Tuning a minibinder against a DUF4280 protein

The target is a DUF4280 domain-containing protein from Bacteroidota.

Target sequence: MGVLIQPEDGGTFEYIKDGATMICDKGSAPCQIKATKKVLTHNGVYSCSTIDKNPIVNTIDFAVCSITQKPCKGCISLLEWVDFKKDVFIEGKNALIDKTFINCAMGGKVQFLNSGQ

Starting binder: GPERIVELFRDEEEFREMFILFIEKLDKSSAEMLERIINGIEKNLRDAEEIQEDMEEDDEERREEAESFRIFLRRFLIVLRDWREILEEEEEQ

Folding the sequences together gives this model.
Amino acid sequence: MGVLIQPEDGGTFEYIKDGATMICDKGSAPCQIKATKKVLTHNGVYSCSTIDKNPIVNTIDFAVCSITQKPCKGCISLLEWVDFKKDVFIEGKNALIDKTFINCAMGGKVQFLNSGQ
Amino acid sequence: GPERIVELFRDEEEFREMFILFIEKLDKSSAEMLERIINGIEKNLRDAEEIQEDMEEDDEERREEAESFRIFLRRFLIVLRDWREILEEEEEQ
């Protein structure tokens, strides 16, 4: 999990990349985020940003939700990311990092299990 | 309230169930939470135009699903704005 790791060339955290694993603490399965913006890291994968909270575009689906007992309907799109990198931008949107999270309006907390490496 | 929301989305069964559960939760939430959700949807709708330009033309089904979700958010926003106004009037009494 690395709390303090270098980005591709150094640092104390990991930037979130296309394919990073997300988990909701009320969901029944993880999913892999797909970045909207086509801005590559030096490893050749797209970087995720605060625009990446659309269930269809960003492939966000946590399967059965323990709050509703129904499939996840993507209510994370109704709120905003917290603890993103405030001074780094991916085409005008803040970069996501490993400590970034978003609360689902139904009551779940969505976090990253890995950064997409 | 909840009955009005259900009538607006009666023809969209898959989203209607989510609305019922979501609105019941909002009814117990603060006006601050409602405002945050309204702002979030407004930003998502603005971003949707930007996202649509970034989506490639080779996934027609996915584009249609994204458009359906955008329409859903727009309808939802209208209802939430009405609800915000109702709550503001109740606080003045």

All structures and binding effects described here are computed, and none has been tested by experiment.

1. The first variant changes the binder's glutamate 65 to phenylalanine and alanine 66 to tryptophan. Glu65 rests on the target's Ile56, while Ala66 grazes Ile56 and Val57. Predicted affinity is lower, and no reliable bound arrangement emerges. Two large rings may crowd this loop, so the starting design remains the parent.

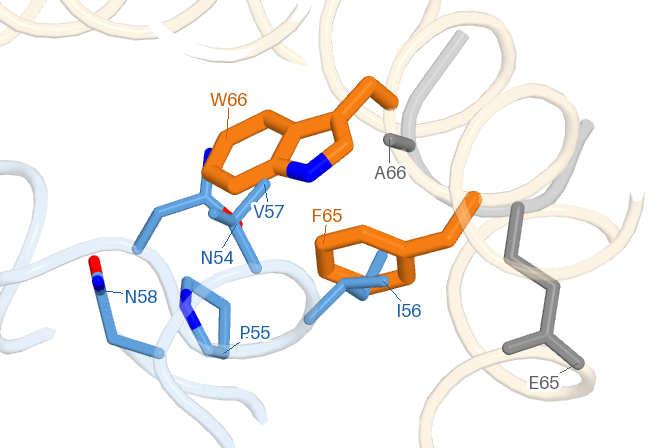
Phe65 and Trp66, laid onto the parent's pose near target Ile56 and Val57, with old side chains gray, new ones orange and target residues blue. In every panel, a dashed line is a polar contact in that particular model; the description keeps to bonds found in a majority of the models.

2. The binder's Phe76 lies against the target's Leu78. Changing phenylalanine 76 to arginine is expected to hurt, and the binder's placement becomes uncertain. A charged group is probably a poor partner for the leucine.

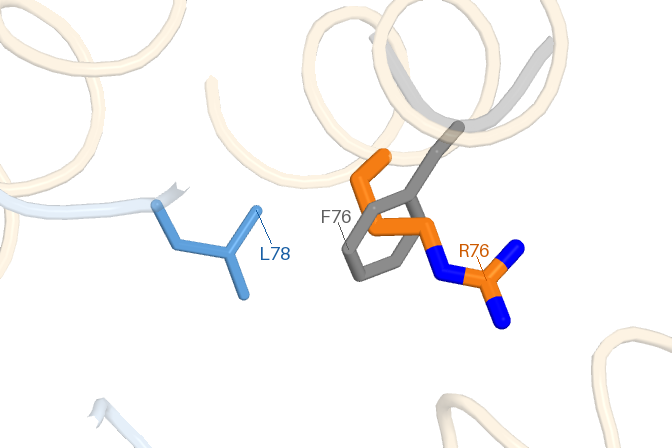
The swap to Arg76, with target Leu78.

3. This variant combines isoleucine 37 to leucine with aspartate 47 to asparagine. Ile37 brushes the target's Leu78, Leu79 and Ala105; Asp47 contacts its Ile51 and forms a salt bridge with Lys93. Predicted affinity falls, with no dependable model of the complex. Neutral asparagine cannot keep the salt bridge, though the altered branching at 37 could also matter.

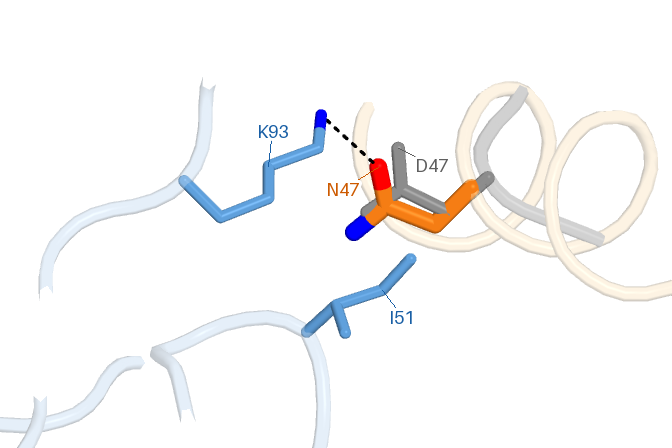
The swap to Asn47, with target Ile51 and Lys93.

4. Next come glutamate 14 to threonine and arginine 62 to lysine. Glu14 just reaches the target's Lys73. Arg62 lies against its like-charged Lys34 and against Val57, and hydrogen-bonds to the backbone of Ile56 and Val57. Predicted affinity is about the same, and the parent stays. Lys62 keeps only the nearby like charge, but gains elsewhere, including binder Phe22 against target Cys75, may compensate.

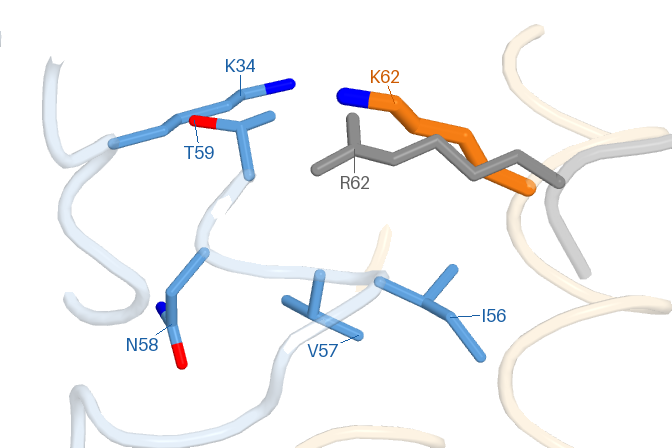
The swap to Lys62, with target Lys34, Ile56 and Val57.

5. Lysine 25 to tyrosine is paired with alanine 66 to glycine. Lys25 leans on the target's Met106, and Ala66 skims Ile56 and Val57. The pair is expected to hurt, leaving the docking unresolved. Tyrosine may fit poorly, or glycine may loosen the fourth helix.

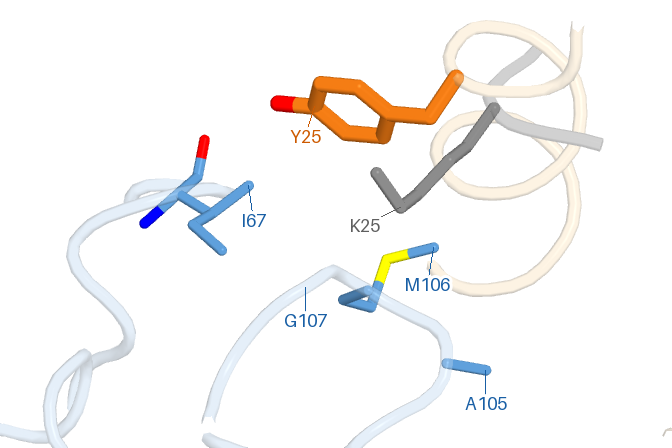
The swap to Tyr25, with target Ala105 and Met106.

6. The binder's Phe69 covers the target's Asn54, Pro55, Ile56 and Ser77. With phenylalanine 69 to glutamate, predicted affinity is lower and no convincing complex forms. The likely cost is replacing a broad nonpolar surface with a charge that prefers water.

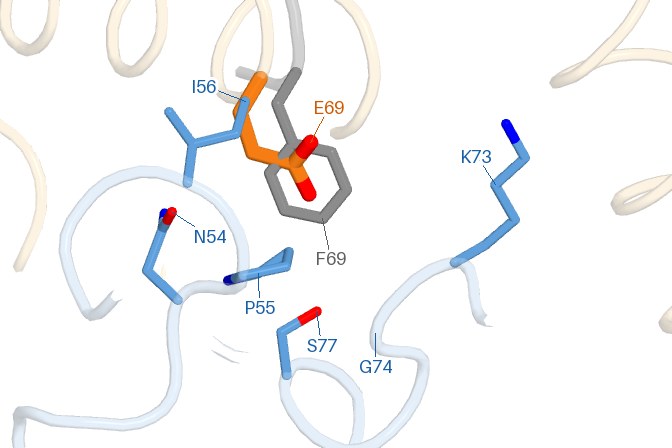
The swap to Glu69, with target Asn54, Pro55, Ile56 and Ser77.

7. Here the swaps are glutamate 17 to isoleucine and isoleucine 37 to alanine. Glu17 pairs with the target's Lys70, while Ile37 sits at the edge of its Leu78, Leu79 and Ala105. Predicted affinity drops, and the binder cannot be placed reliably. Losing either the salt bridge or the nonpolar bulk could be responsible.

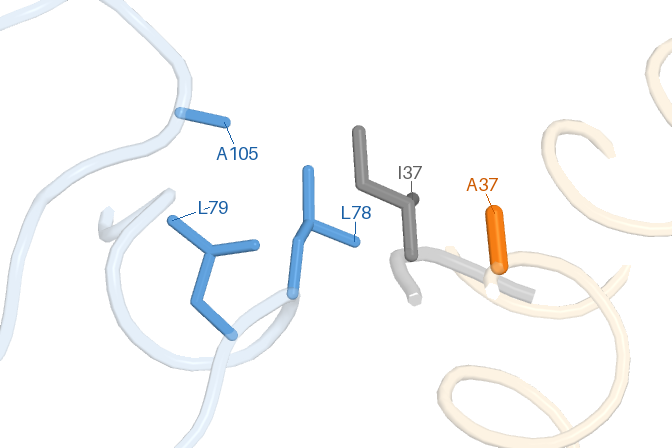
The swap to Ala37, with target Leu78, Leu79 and Ala105.

8. Phenylalanine 22 to isoleucine replaces a ring lying on the target's Leu78, Ala105 and Met106. Predicted affinity is higher, and this variant becomes the parent. Ile22 contacts Cys75, Leu78 and Met106, while binder Glu17 adds a salt bridge to Lys73 and binder Leu21 reaches Met106. A smaller side chain that is still nonpolar may let the second helix settle closer.

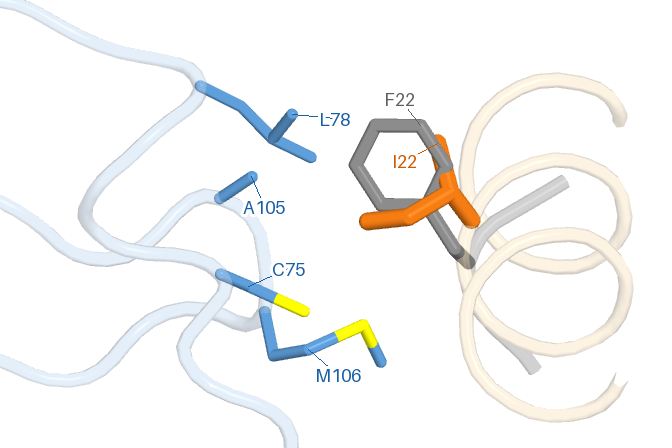
The swap to Ile22, with target Cys75, Leu78, Ala105 and Met106.

9. The next variant takes isoleucine 5 to asparagine and aspartate 47 to phenylalanine. Ile5 has no lasting target contact; Asp47 meets the target's Ile51 and Lys93. The combination is expected to hurt. Asn5 makes no steady contact either, while Phe47 lies against Ile51, Lys53 and Lys93 without a salt bridge. As in variant 3, the missing charge is a suspect, though it is not isolated.

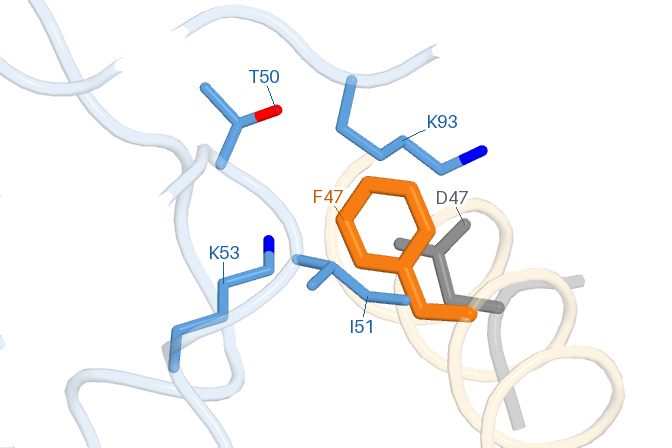
The swap to Phe47, with target Ile51, Lys53 and Lys93.

10. Isoleucine 5 to methionine accompanies arginine 62 to methionine. Ile5 holds nothing on the target, and Arg62 lies against its positively charged Lys34. Predicted affinity is much higher, and both swaps carry forward. Met5 reaches the target's Pro55, Asp61, Cys72, Lys73 and Gly74, while Met62 rests on Val57. The binder's Gly1 and Arg4 also engage Asp61, although a few contacts elsewhere disappear. Recruiting the first helix and removing a repulsion could both contribute.

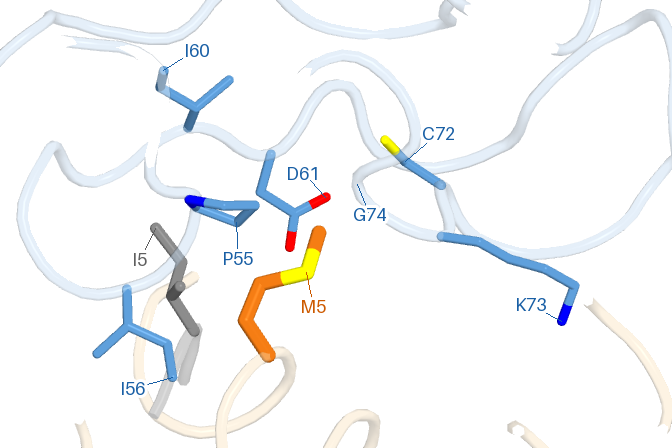
The swap to Met5, with target Pro55, Asp61, Cys72, Lys73 and Gly74.

11. Glutamate 17 to tyrosine comes with isoleucine 22 to asparagine. In the parent, Glu17 bridges the target's Lys70 and Lys73, and Ile22 contacts Met106. Predicted affinity is far lower, with no trustworthy bound structure. The variant gives up both a complementary charge and a nonpolar contact, which plausibly unseats the second helix.

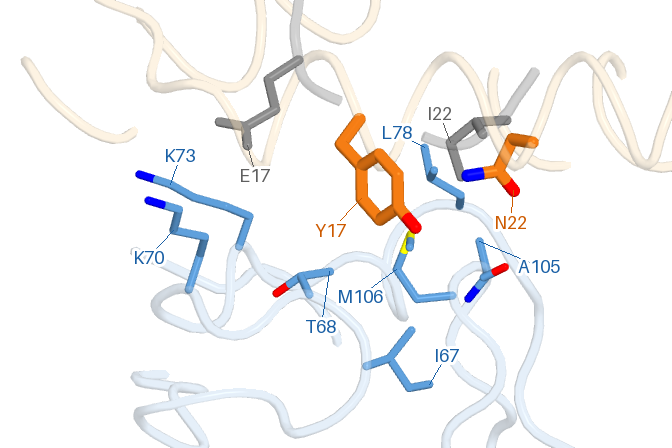
The swaps to Tyr17 and Asn22, with target Lys70, Lys73 and Met106.

12. This variant makes two swaps, lysine 43 to serine and glutamate 90 to leucine. Lys43 sits near the target's like-charged Lys93, while Glu90 has no regular target partner. Together they are expected to help, giving a new parent. Ser43 lightly touches the target's Lys53 and Glu80, and binder Glu50 gains contact with target Ile51. Relief of repulsion is a plausible cause, but Leu90, still off the interface, may contribute indirectly.

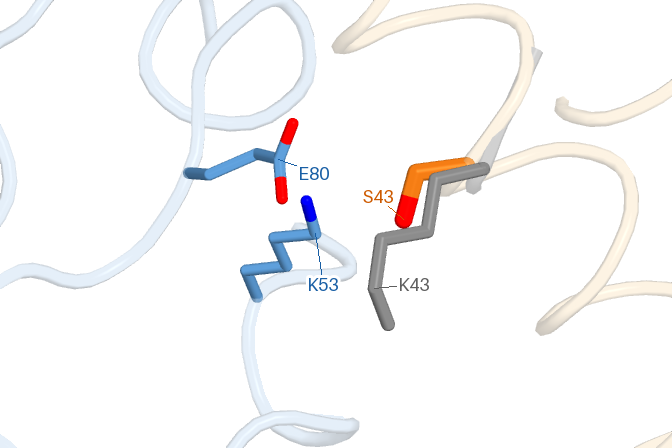
The swap to Ser43, with target Lys53 and Glu80.

13. The swaps are isoleucine 37 to methionine and glycine 40 to methionine. Ile37 rests on the target's Ala105, and Gly40 skirts its Lys53 and the stretch from Ser77 to Glu80. Predicted affinity is lower. Met40 presses against Leu78, Leu79 and Glu80, but Met37 loses Ala105, and binder Glu17 and Leu21 no longer pack against Lys73. Added bulk may shift the binder away from existing contacts.

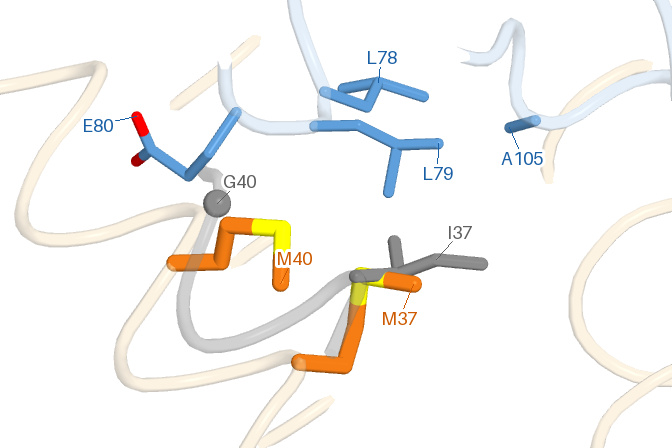
The swaps to Met37 and Met40, with target Leu78, Leu79, Glu80 and Ala105.

14. Leucine 21 to glutamine is combined with isoleucine 37 to methionine. Leu21 spans the target's Lys73 and Met106, while Ile37 meets Ala105. These swaps are expected to hurt. Gln21 keeps only Met106, and Met37 trades Ala105 for Leu78 and Leu79. Polar glutamine may suit the lysine's hydrocarbon stem less well, though Met37 could equally explain the loss.

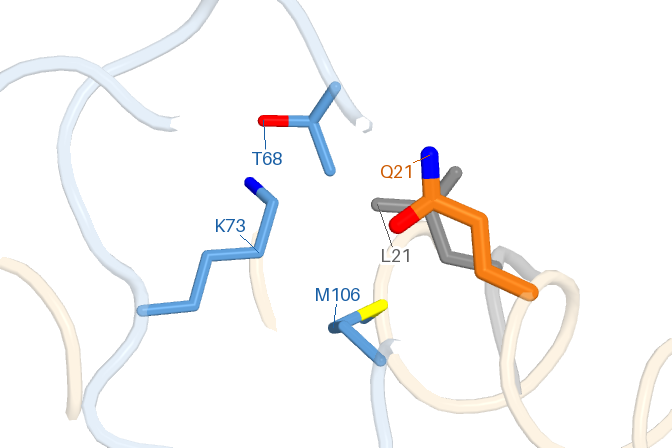
The swap to Gln21, with target Thr68, Lys73 and Met106.

15. Glutamate 42 to arginine reverses a binder charge that has no persistent target contact. Predicted affinity declines. Arg42 also stays clear of the target, yet the binder's Gly1 and Arg4 lose contacts as its Met18 and Leu21 gain some. Local contacts do not explain this result.

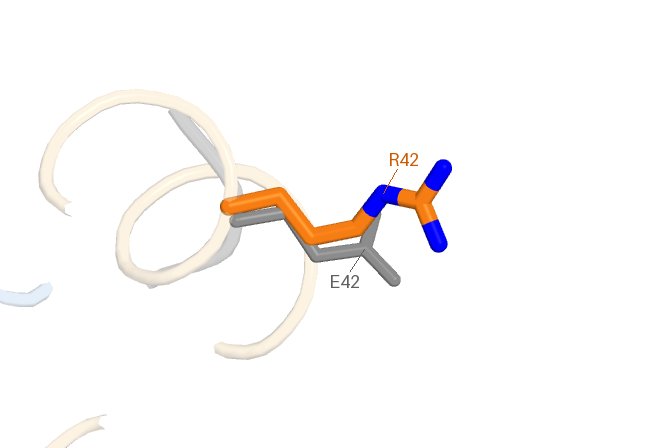
The swap to Arg42, with no target residue close enough to draw.

16. Asparagine 39 to arginine joins asparagine 44 to serine. Asn39 grazes the target's Glu80; Asn44 lies against Lys53 and hydrogen-bonds to the Ser77 backbone. Predicted affinity rises, and this variant becomes the parent. Ser44 keeps the backbone bond and adds one to Lys53, which also bonds to the backbone of binder Gly40. Arg39 still only grazes Glu80. The small serine may make room for these bonds, though arginine's attraction to Glu80 could help too.

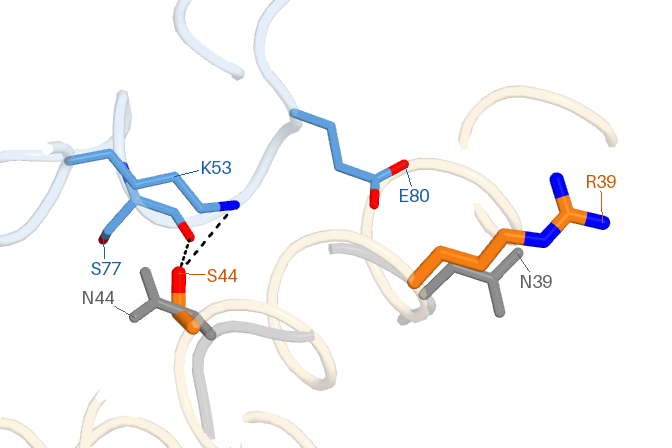
The swaps to Arg39 and Ser44, with target Lys53, Ser77 and Glu80.

17. Arginine 36 to alanine is tried with glutamate 89 to alanine. Arg36 brushes the target's Leu78 and Leu79, and Glu89 has no steady contact. The pair is expected to hurt. Both alanines leave that pattern intact, and binder Phe76 even gains contact with Leu78, so the interface offers no clear explanation.

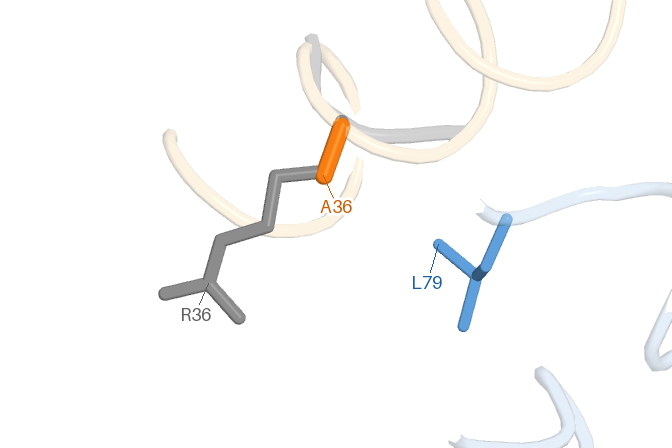
The swap to Ala36, with target Leu79.

18. This variant changes isoleucine 37 to valine and aspartate 54 to glutamate. Ile37 lightly meets the target's Leu78, Leu79 and Ala105, while Asp54 pairs with its Lys37. Predicted affinity is lower. Val37 loses Ala105, and the longer Glu54 keeps the salt bridge but approaches the target's negative Glu91. Either could be costly.

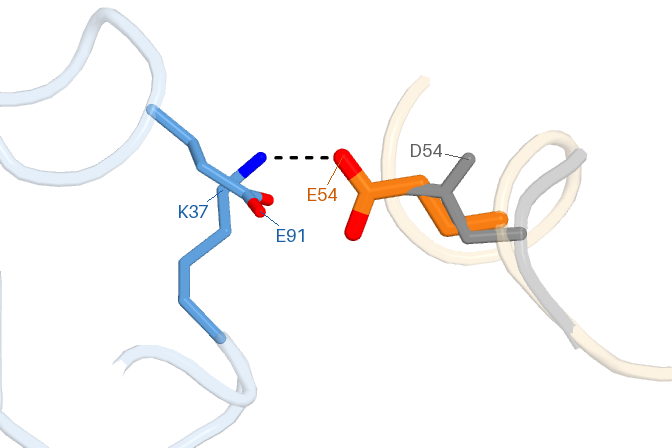
The swap to Glu54, with target Lys37 and Glu91.

19. Isoleucine 37 to valine, made alone, shortens the side chain bordering the target's Leu78, Leu79 and Ala105. This is expected to hurt. Val37 still brushes both leucines but misses Ala105, so this swap could account for the loss in variant 18. Isoleucine's particular shape seems to matter, perhaps also within the binder's own core.

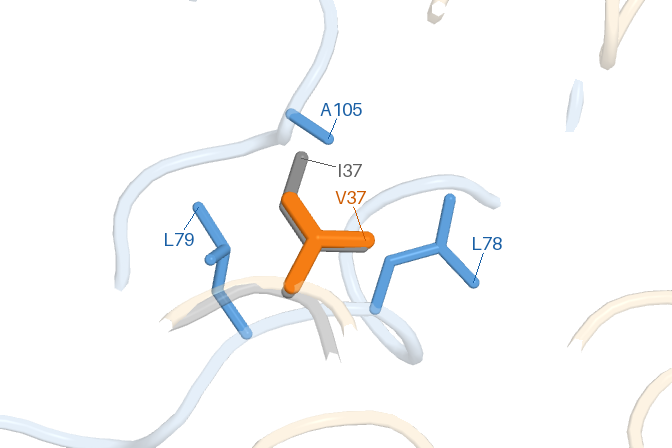
The swap to Val37, with target Leu78, Leu79 and Ala105.

The best design is variant 16, with predicted affinity far above the start and a confidently modeled interface. It carries Met5, Ile22, Arg39, Ser43, Ser44, Met62 and Leu90.

Final binder: GPERMVELFRDEEEFREMFILIIEKLDKSSAEMLERIIRGIESSLRDAEEIQEDMEEDDEEMREEAESFRIFLRRFLIVLRDWREILEELEEQ

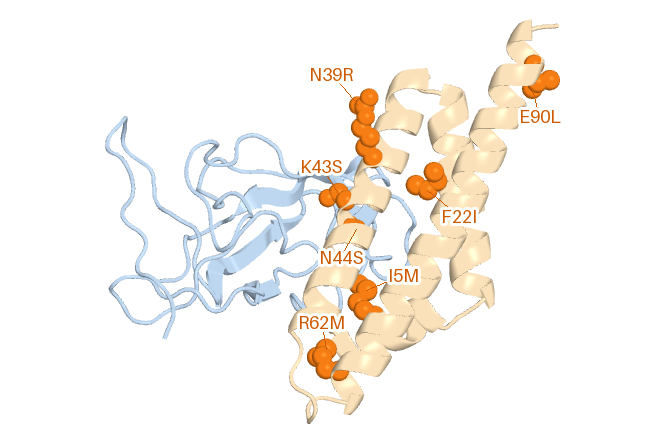
The final complex, with the target pale blue, the binder pale orange and side chains differing from the start as orange spheres.

The predictions favor a binder that covers two nonpolar patches. The target's Pro55 region takes the binder's Met5, Phe9 and Phe69. Its Cys75, Leu78, Ala105 and Met106 are covered by binder Met18, Leu21, Ile22 and Ile41, with isoleucine preferred to phenylalanine at 22 and to valine at 37.

Around these patches, the models favor acids facing the target's lysines: binder Glu17 for Lys70 and Lys73, Asp47 for Lys93, and Asp54 for Lys37. Binder Arg4 answers target Asp61, and small residues at 40 and 44 hydrogen-bond to target Lys53. Neutral residues appear preferable at 43 and 62, although, like much of this advice, that rests on paired swaps. The predictions argue against charges in place of binder Phe69 or Phe76, removal of the paired acids, and added bulk at 40 or around 65 and 66.